The starting design was a helical minibinder of 84 residues, modelled against a type II toxin-antitoxin system RelE/ParE family toxin from Verrucomicrobiota, or possibly one domain of it.

Target sequence: MKIRVELDPQVREFVRALAPEPRKRLREGLRGLEQERGDLKQLEAELAGYVRLRVGGYRVITRFYAEHGHRVARCVFAEKRAVVYELFSEILHGPPGAE

Starting binder sequence: MRSARAVWRAIRDLFLGGRITSRVARALLRLLREAARSPEARRRAYRRFLEVLPDGDPAKDDAWLLVRAWGGDRDEFERRWRRR

The predicted pose of the binder on its target:
């Protein structure tokens, strides 16, 4: 079973800017998504609907869906564990109380 | 006129488009939260906004829109760019 992996611009730039060794590991992890392989976990609460791929100290926020008979893993955000969830939540939901 | 939501959308679009780093995006989002507290905090935040973005970056054209959304002065914005 093969899934088409798509990287959004932020993810492509993040990977490109890494030092060679973490870049290689992250690319290998992303390639594994083609077979739905890797340390995957469904996210909950304000991030429900997303799945995160863990590669060492990095997290890649991903969305899986079907498109005309093909499965797609769209990687929408990548960062270090310490930053990823808070920042992505702020990016998705905006400032509290702003409506 | 301009709202915190409009500014947030601009930051989101720049960040998800890969045009600013997560460090810059976090700084801008923090300034946005501060700006919501008072008109004085908003003016301070917009000045800091201009310092966070690199000179010559195309995102500075978008930064003018953010400055305007926060109630900034176009003449002040241009003076800051040309201060040397």
């Amino acid at each position: 079973m093969k899934i088409r992996v798509e990287l959004d611009p932020q993810v492509r730039e993040f990977v490109r800017a890494l030092a060679p060794e973490p870049r290689k590991r992250l690319r290998e992890g992303l390639r594994g998504l083609e077979q739905e392989r890797g340390d995957l976990k469904q996210l909950e609460a304000e991030l429900a609907g997303y799945v995160r791929l863990r590669v060492g100290g990095y997290r890649v926020i991903t969305r899986f869906y079907a498109e005309h008979g093909h499965r797609v893993a769209r990687c929408v955000f990548a960062e270090k564990r310490a930053v990823v969830y808070e920042l992505f939540s702020e990016i998705l939901h905006g400032p509290p109380g702003a409506e | 006129m301009r709202s915190a939501r409009a500014v947030w959308r601009a930051i989101r679009d720049l960040f998800l488009g890969g045009r600013i780093t997560s460090r810059v995006a976090r700084a801008l989002l923090r300034l946005l939260r501060e700006a919501a507290r008072s008109p004085e905090a908003r003016r301070r935040a917009y000045r800091r906004f201009l310092e966070v973005l690199p000179d010559g970056d195309p995102a500075k054209d978008d930064a003018w829109l953010l400055v305007r959304a926060w109630g900034g002065d176009r003449d002040e914005f241009e003076r800051r760019w040309r201060r040397r």

The binder's first two helices formed the interface. On helix 1, Trp8, Arg12, Phe15 and Leu16 gathered around the target's Ile91, while Arg5 reached the target's terminal Glu99. On helix 2, Ser22 hydrogen-bonded to target Glu79, Arg26 lay against target Val83 and Leu87, and Leu29 and Arg33 met target Glu90, the arginine through a salt bridge.

All structures and binding effects described here were computed, and only experiments could confirm them. Each variant was made from, and compared with, the best design up to that point, called the parent.

## Variant 1: Gly17

Changing the binder's glycine 17 to alanine gave a variant inferior by the score. The glycine, in helix 1, had only grazed target Pro9, and with alanine the binder could not be placed reliably. There may have been little room for a methyl group.

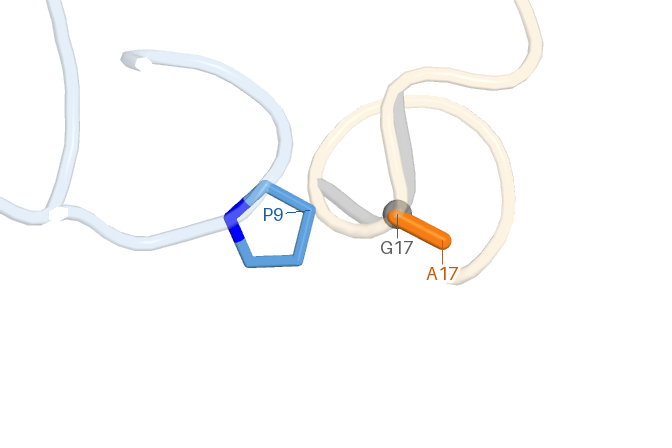
Glycine 17 to alanine near target Pro9, with the old residue in gray, the new in orange and the target in blue. Each close-up shows one of several predicted models, with close polar atoms joined by dashes; the text goes by what most predictions agree on, which may be fewer bonds.

## Variant 2: Arg26

The substitution of arginine 26 to valine was inferior to the parent. Arginine had rested on target Val83 and Leu87, whereas the variant had no dependable binding pose. Valine is hydrophobic, but it probably lacked the reach of arginine's long aliphatic stem.

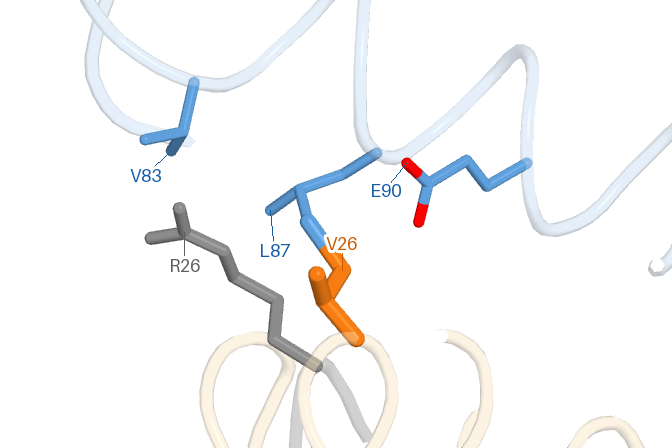
Arginine 26 to valine, with target Val83, Leu87 and Glu90.

## Variant 3: Leu16

Leucine 16 to serine proved inferior by the score. Leucine had packed against target Ile91 and shared a backbone hydrogen bond with target Gln10. Serine could in principle keep that bond, so the variant's uncertain placement suggested that the nonpolar side chain mattered as well.

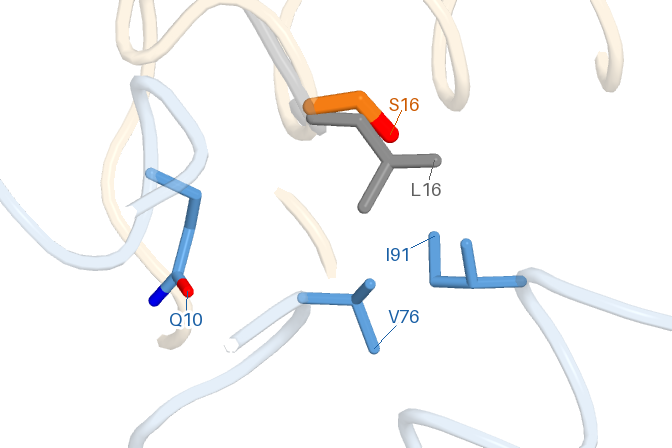
Leucine 16 to serine, with target Gln10, Val76 and Ile91.

## Variant 4: Trp8

With tryptophan 8 changed to tyrosine, the design was inferior. Tryptophan had hydrogen-bonded to the backbone of target Glu90 and lain against target Ile91, His93, Gly94 and Pro95. No reliable pose emerged for tyrosine, whose smaller ring and differently placed donor probably could not serve both roles.

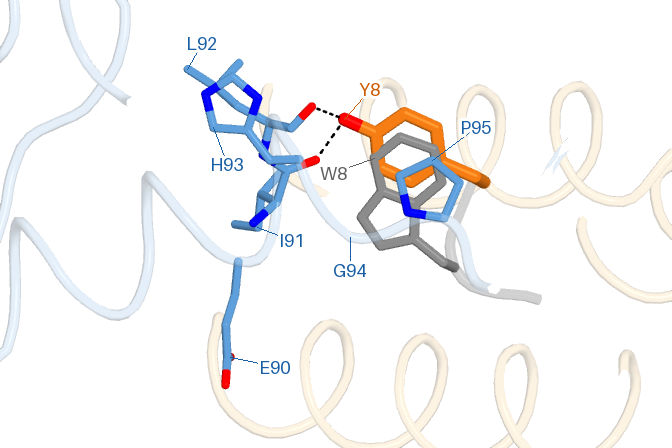
Tryptophan 8 to tyrosine, beside the target segment from Glu90 to Pro95.

## Variant 5: Gly18

Glycine 18 to alanine was far inferior by the score. This loop glycine had made only glancing contact with target Pro9, Gln10 and Glu13, yet replacing it left the complex poorly defined. The loop may have needed backbone angles that only glycine adopts easily.

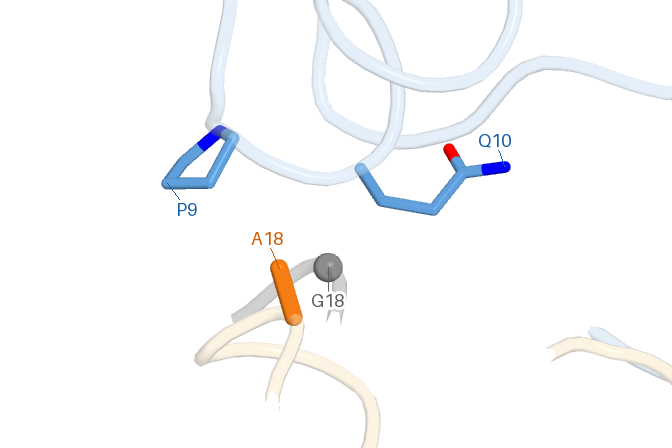
Glycine 18 to alanine, with the variant laid onto the parent's pose beside target Pro9 and Gln10.

## Variant 6: Gly18

Changing glycine 18 to serine produced a greatly inferior design. A hydroxyl might have paired with the nearby target Gln10 or Glu13, but no trustworthy pose was found. Since polar and nonpolar replacements fared alike, crowding or backbone strain seemed the likelier cause.

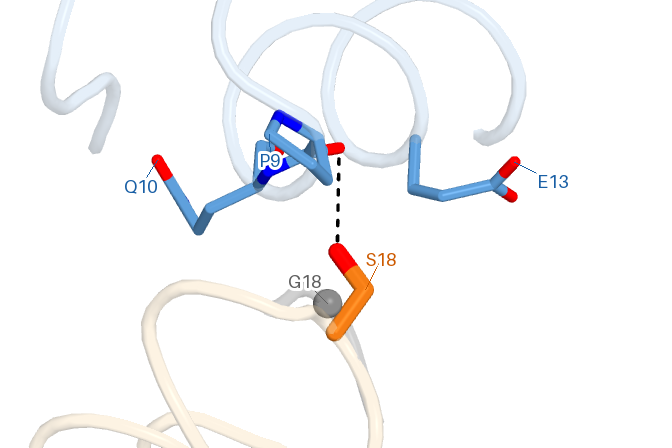
Glycine 18 to serine, with target Pro9, Gln10 and Glu13.

## Variant 7: Leu32

By the score, leucine 32 to isoleucine was inferior. The leucine, in helix 2, had merely brushed target Pro95, which hardly explained why the variant's placement became uncertain. Isoleucine branches at its beta carbon, next to the backbone, and may have suited the helix less well.

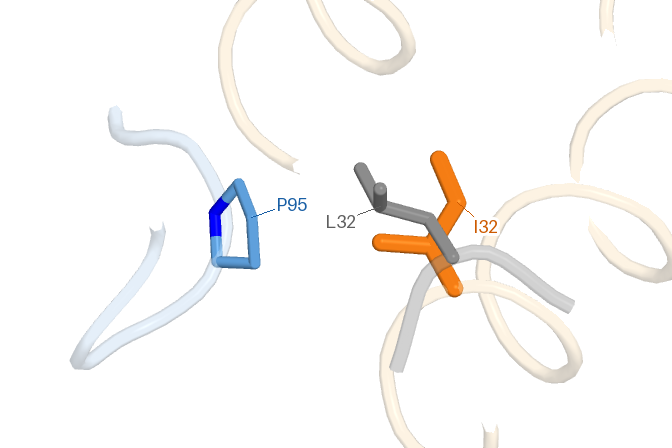
Leucine 32 to isoleucine, near target Pro95.

## Variant 8: Leu16

The variant carrying leucine 16 to tyrosine was far inferior to the parent. Leucine's contacts with target Gln10 and Ile91 gave way to an unresolved binding mode. The long, rigid aromatic side chain was probably too bulky where the two backbones approached each other.

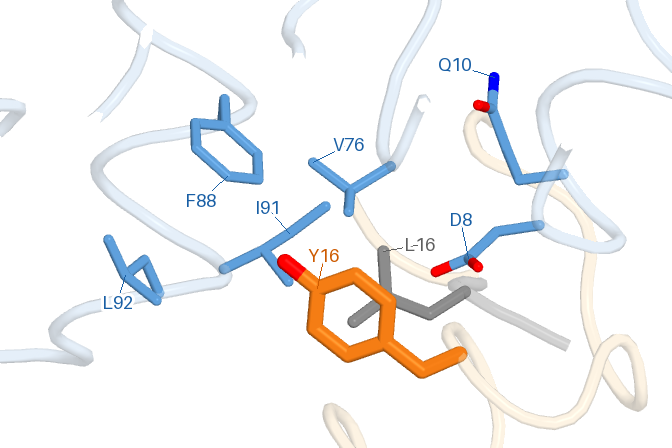
Leucine 16 to tyrosine, with target Asp8, Gln10, Val76, Phe88, Ile91 and Leu92.

## Variant 9: Leu16

Leucine 16 to isoleucine came out inferior by the score. The variant could not be positioned with confidence, although isoleucine matches leucine in size and hydrophobicity. Packing on target Ile91 while bonding to target Gln10 apparently depended on side-chain shape too.

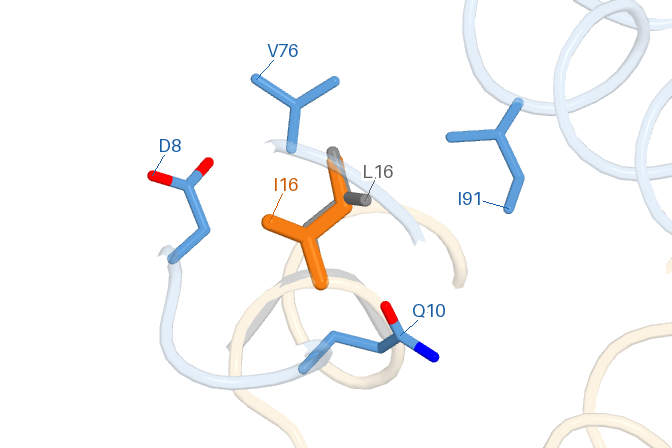
Leucine 16 to isoleucine, with target Asp8, Gln10, Val76 and Ile91.

## Variant 10: Leu16

Changing leucine 16 to valine gave an inferior variant, and the starting design remained the parent. The pose was again uncertain, perhaps because valine fell short of target Ile91. Together with serine, tyrosine and isoleucine, it pointed to a site fitted to leucine's length and branching.

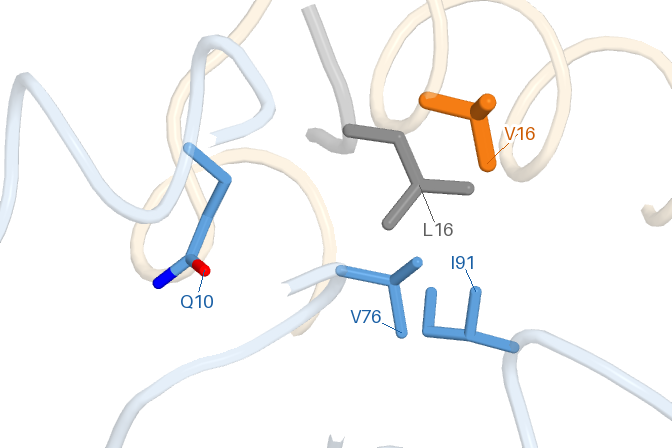
Leucine 16 to valine, with the variant laid onto the parent's pose beside target Gln10, Val76 and Ile91.

## Variant 11: Phe15

Phenylalanine 15 to leucine was far superior by the score, and this variant became the parent. Leucine kept the packing against target Phe77, Leu87 and Ile91 but gave up the ring's contact with target Gln10. Elsewhere, binder Trp8 lost its contact with target His93, and binder Arg26 its contact with target Val83. The gain therefore seemed to come from fit: a smaller, more flexible side chain may have settled more easily into this hydrophobic patch.

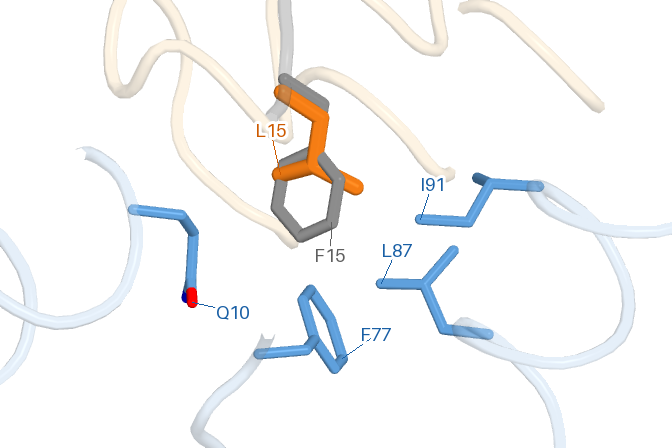
Phenylalanine 15 to leucine, with target Gln10, Phe77, Leu87 and Ile91.

## Variant 12: Gly18

In the new parent, glycine 18 to arginine was far inferior. Arginine might have formed a salt bridge with target Glu13, but the binder had no convincing placement. Alanine, serine and arginine had now all been costly, suggesting that this loop position accommodated side chains poorly.

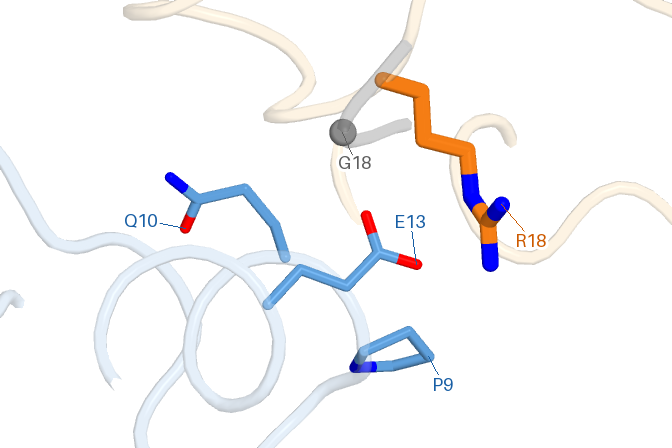
Glycine 18 to arginine, with target Pro9, Gln10 and Glu13.

## Variant 13: Arg12

Changing arginine 12 to aspartate made the design greatly inferior by the score. Arginine had packed against target Ile91, and no reliable pose survived its replacement. Aspartate offers little nonpolar surface, and its negative charge may also have been unwelcome near target Glu90.

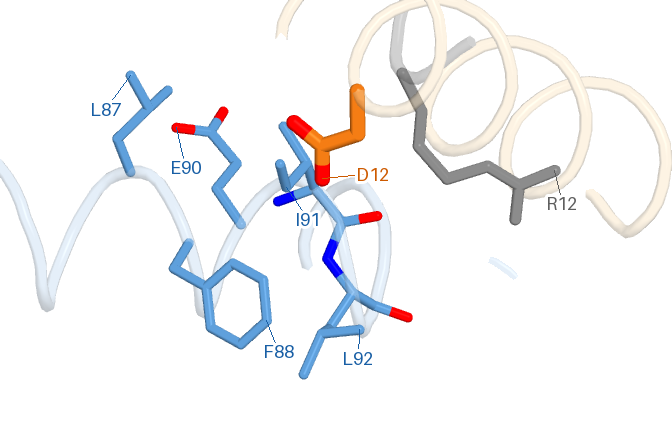
Arginine 12 to aspartate, with the variant laid onto the parent's pose beside target Leu87, Phe88, Glu90, Ile91 and Leu92.

## Variant 14: Leu29

Leucine 29 to valine was inferior to the parent. Leucine had rested against target Glu90, whereas the shorter valine only skimmed that residue and target Pro95. Binder Trp8 gained packing on Glu90, apparently too little to compensate.

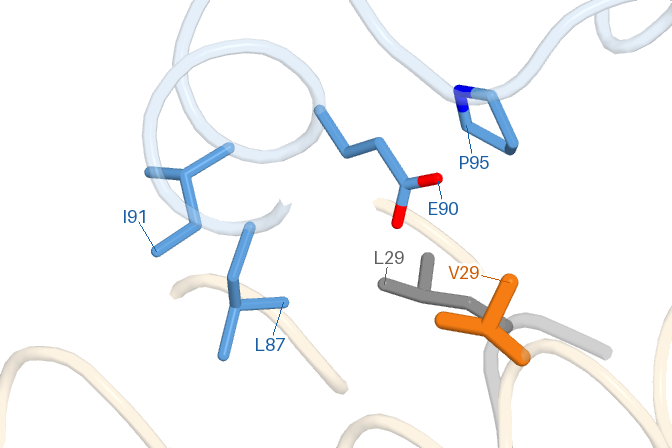
Leucine 29 to valine, with target Leu87, Glu90, Ile91 and Pro95.

## Variant 15: Arg26

The substitution of arginine 26 to phenylalanine proved inferior by the score. In this parent arginine packed on target Leu87, while the ring covered target Val83, Glu86 and Leu87, so lost contact was not the explanation. Both valine and phenylalanine removed a positive charge, which may have been useful beside this acidic target helix.

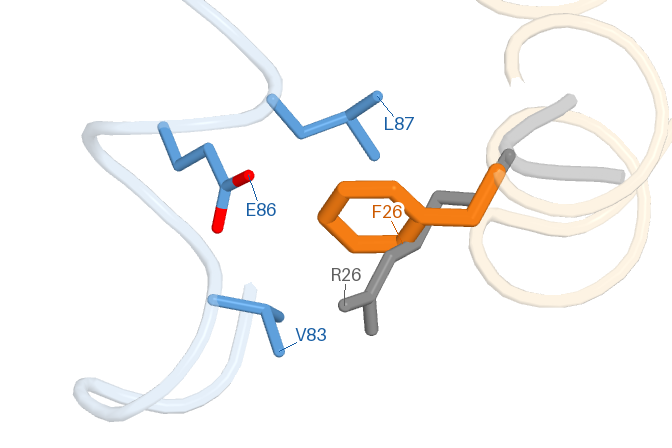
Arginine 26 to phenylalanine, with target Val83, Glu86 and Leu87.

## Variant 16: Ala36

Changing alanine 36 to arginine gave a superior variant, and the substitution was carried forward with Leu15. Alanine, on helix 2, had made no lasting contact with the target, but arginine hydrogen-bonded to the backbone of target Gly97. Its length plausibly let it engage the target's C-terminal tail.

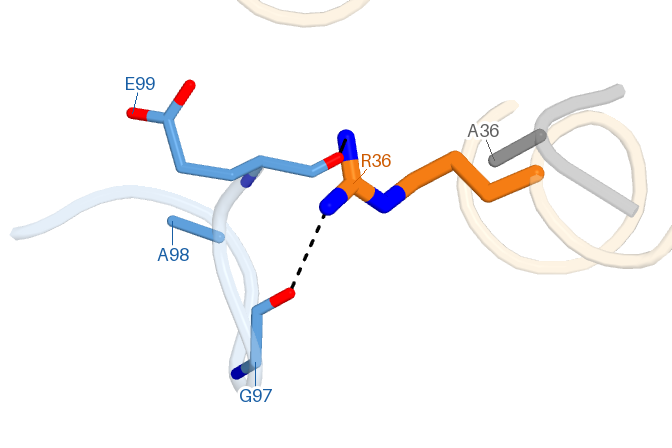
Alanine 36 to arginine, with target Gly97, Ala98 and Glu99.

## Variant 17: Asp75

Aspartate 75 to glutamate was inferior by the score. Neither residue made persistent contact with the target from this site in helix 5, and the charge was unchanged. The contacts left the result unexplained.

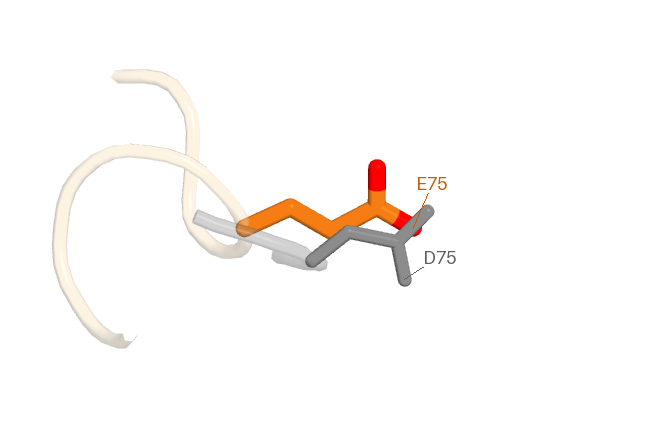
Aspartate 75 to glutamate, with the parent laid onto the new pose and no target residue close enough to draw.

## Variant 18: Arg42

With arginine 42 changed to serine, the design was inferior to the parent. This helix 3 position lay away from the target both before and after. Reduced helix stability or positive charge might have contributed, but the interface offered no evidence for either.

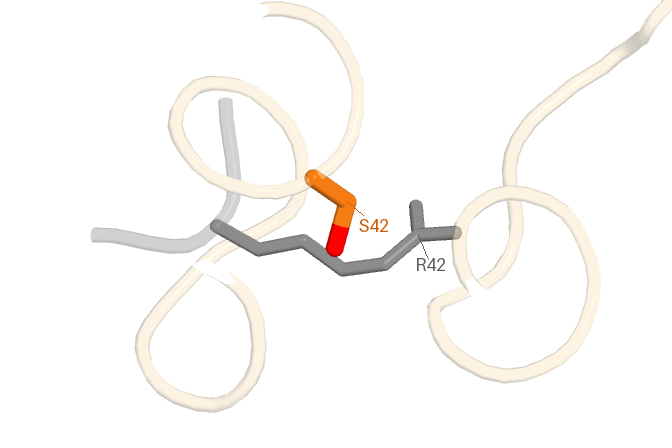
Arginine 42 to serine, with no target residue near enough to show.

## Variant 19: Pro54

Proline 54 to alanine was superior by the score and was retained. Neither residue touched the target consistently, so any benefit was presumably indirect. Alanine supplies the backbone amide hydrogen that proline lacks and may have steadied helix 3.

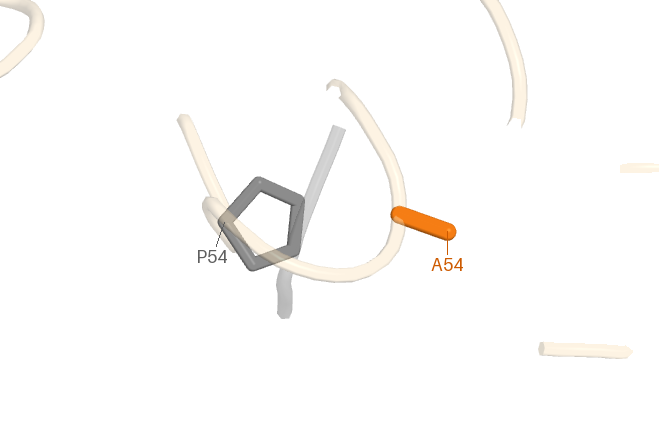
Proline 54 to alanine, with no target residue within drawing range.

## The resulting design

The best design combined phenylalanine 15 to leucine, alanine 36 to arginine and proline 54 to alanine. It was far superior to the start by the score, and its interface was predicted with confidence.

Final binder sequence: MRSARAVWRAIRDLLLGGRITSRVARALLRLLREARRSPEARRRAYRRFLEVLADGDPAKDDAWLLVRAWGGDRDEFERRWRRR

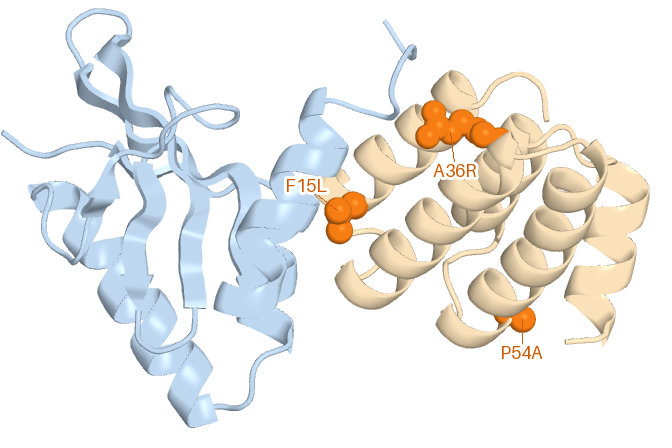
The whole final complex, with the target in pale blue, the binder in pale orange and the side chains that differ from the start as orange spheres.

In this model, binder Arg26 again touched target Val83. The bonds from binder Arg5 and Arg36 to the target's tail were not among the steady contacts, which left the explanation for Arg36 tentative.

## What the predictions favored

The predictions favored closely fitted nonpolar packing around the target's Leu87 and Ile91. On binder helix 1, this meant tryptophan at 8 for its broad ring and hydrogen bond, the long arginine at 12, leucine in preference to phenylalanine at 15, and leucine at 16, where the backbone bonded to target Gln10. On helix 2, they favored arginine at 26 and leucine at 29 and 32. Binder Ser22 and Arg33 supplied polar links to target Glu79 and Glu90, although neither was varied. Outside this core, arginine at 36 and alanine at 54 were preferred.

The changes to avoid in the binder, by these predictions, were replacing Gly17 and especially Gly18, exchanging leucines at or near the interface for beta-branched residues, placing serine or tyrosine at 16 or aspartate at 12, and trading Arg26 for a hydrophobic side chain, even one that touched more of the target.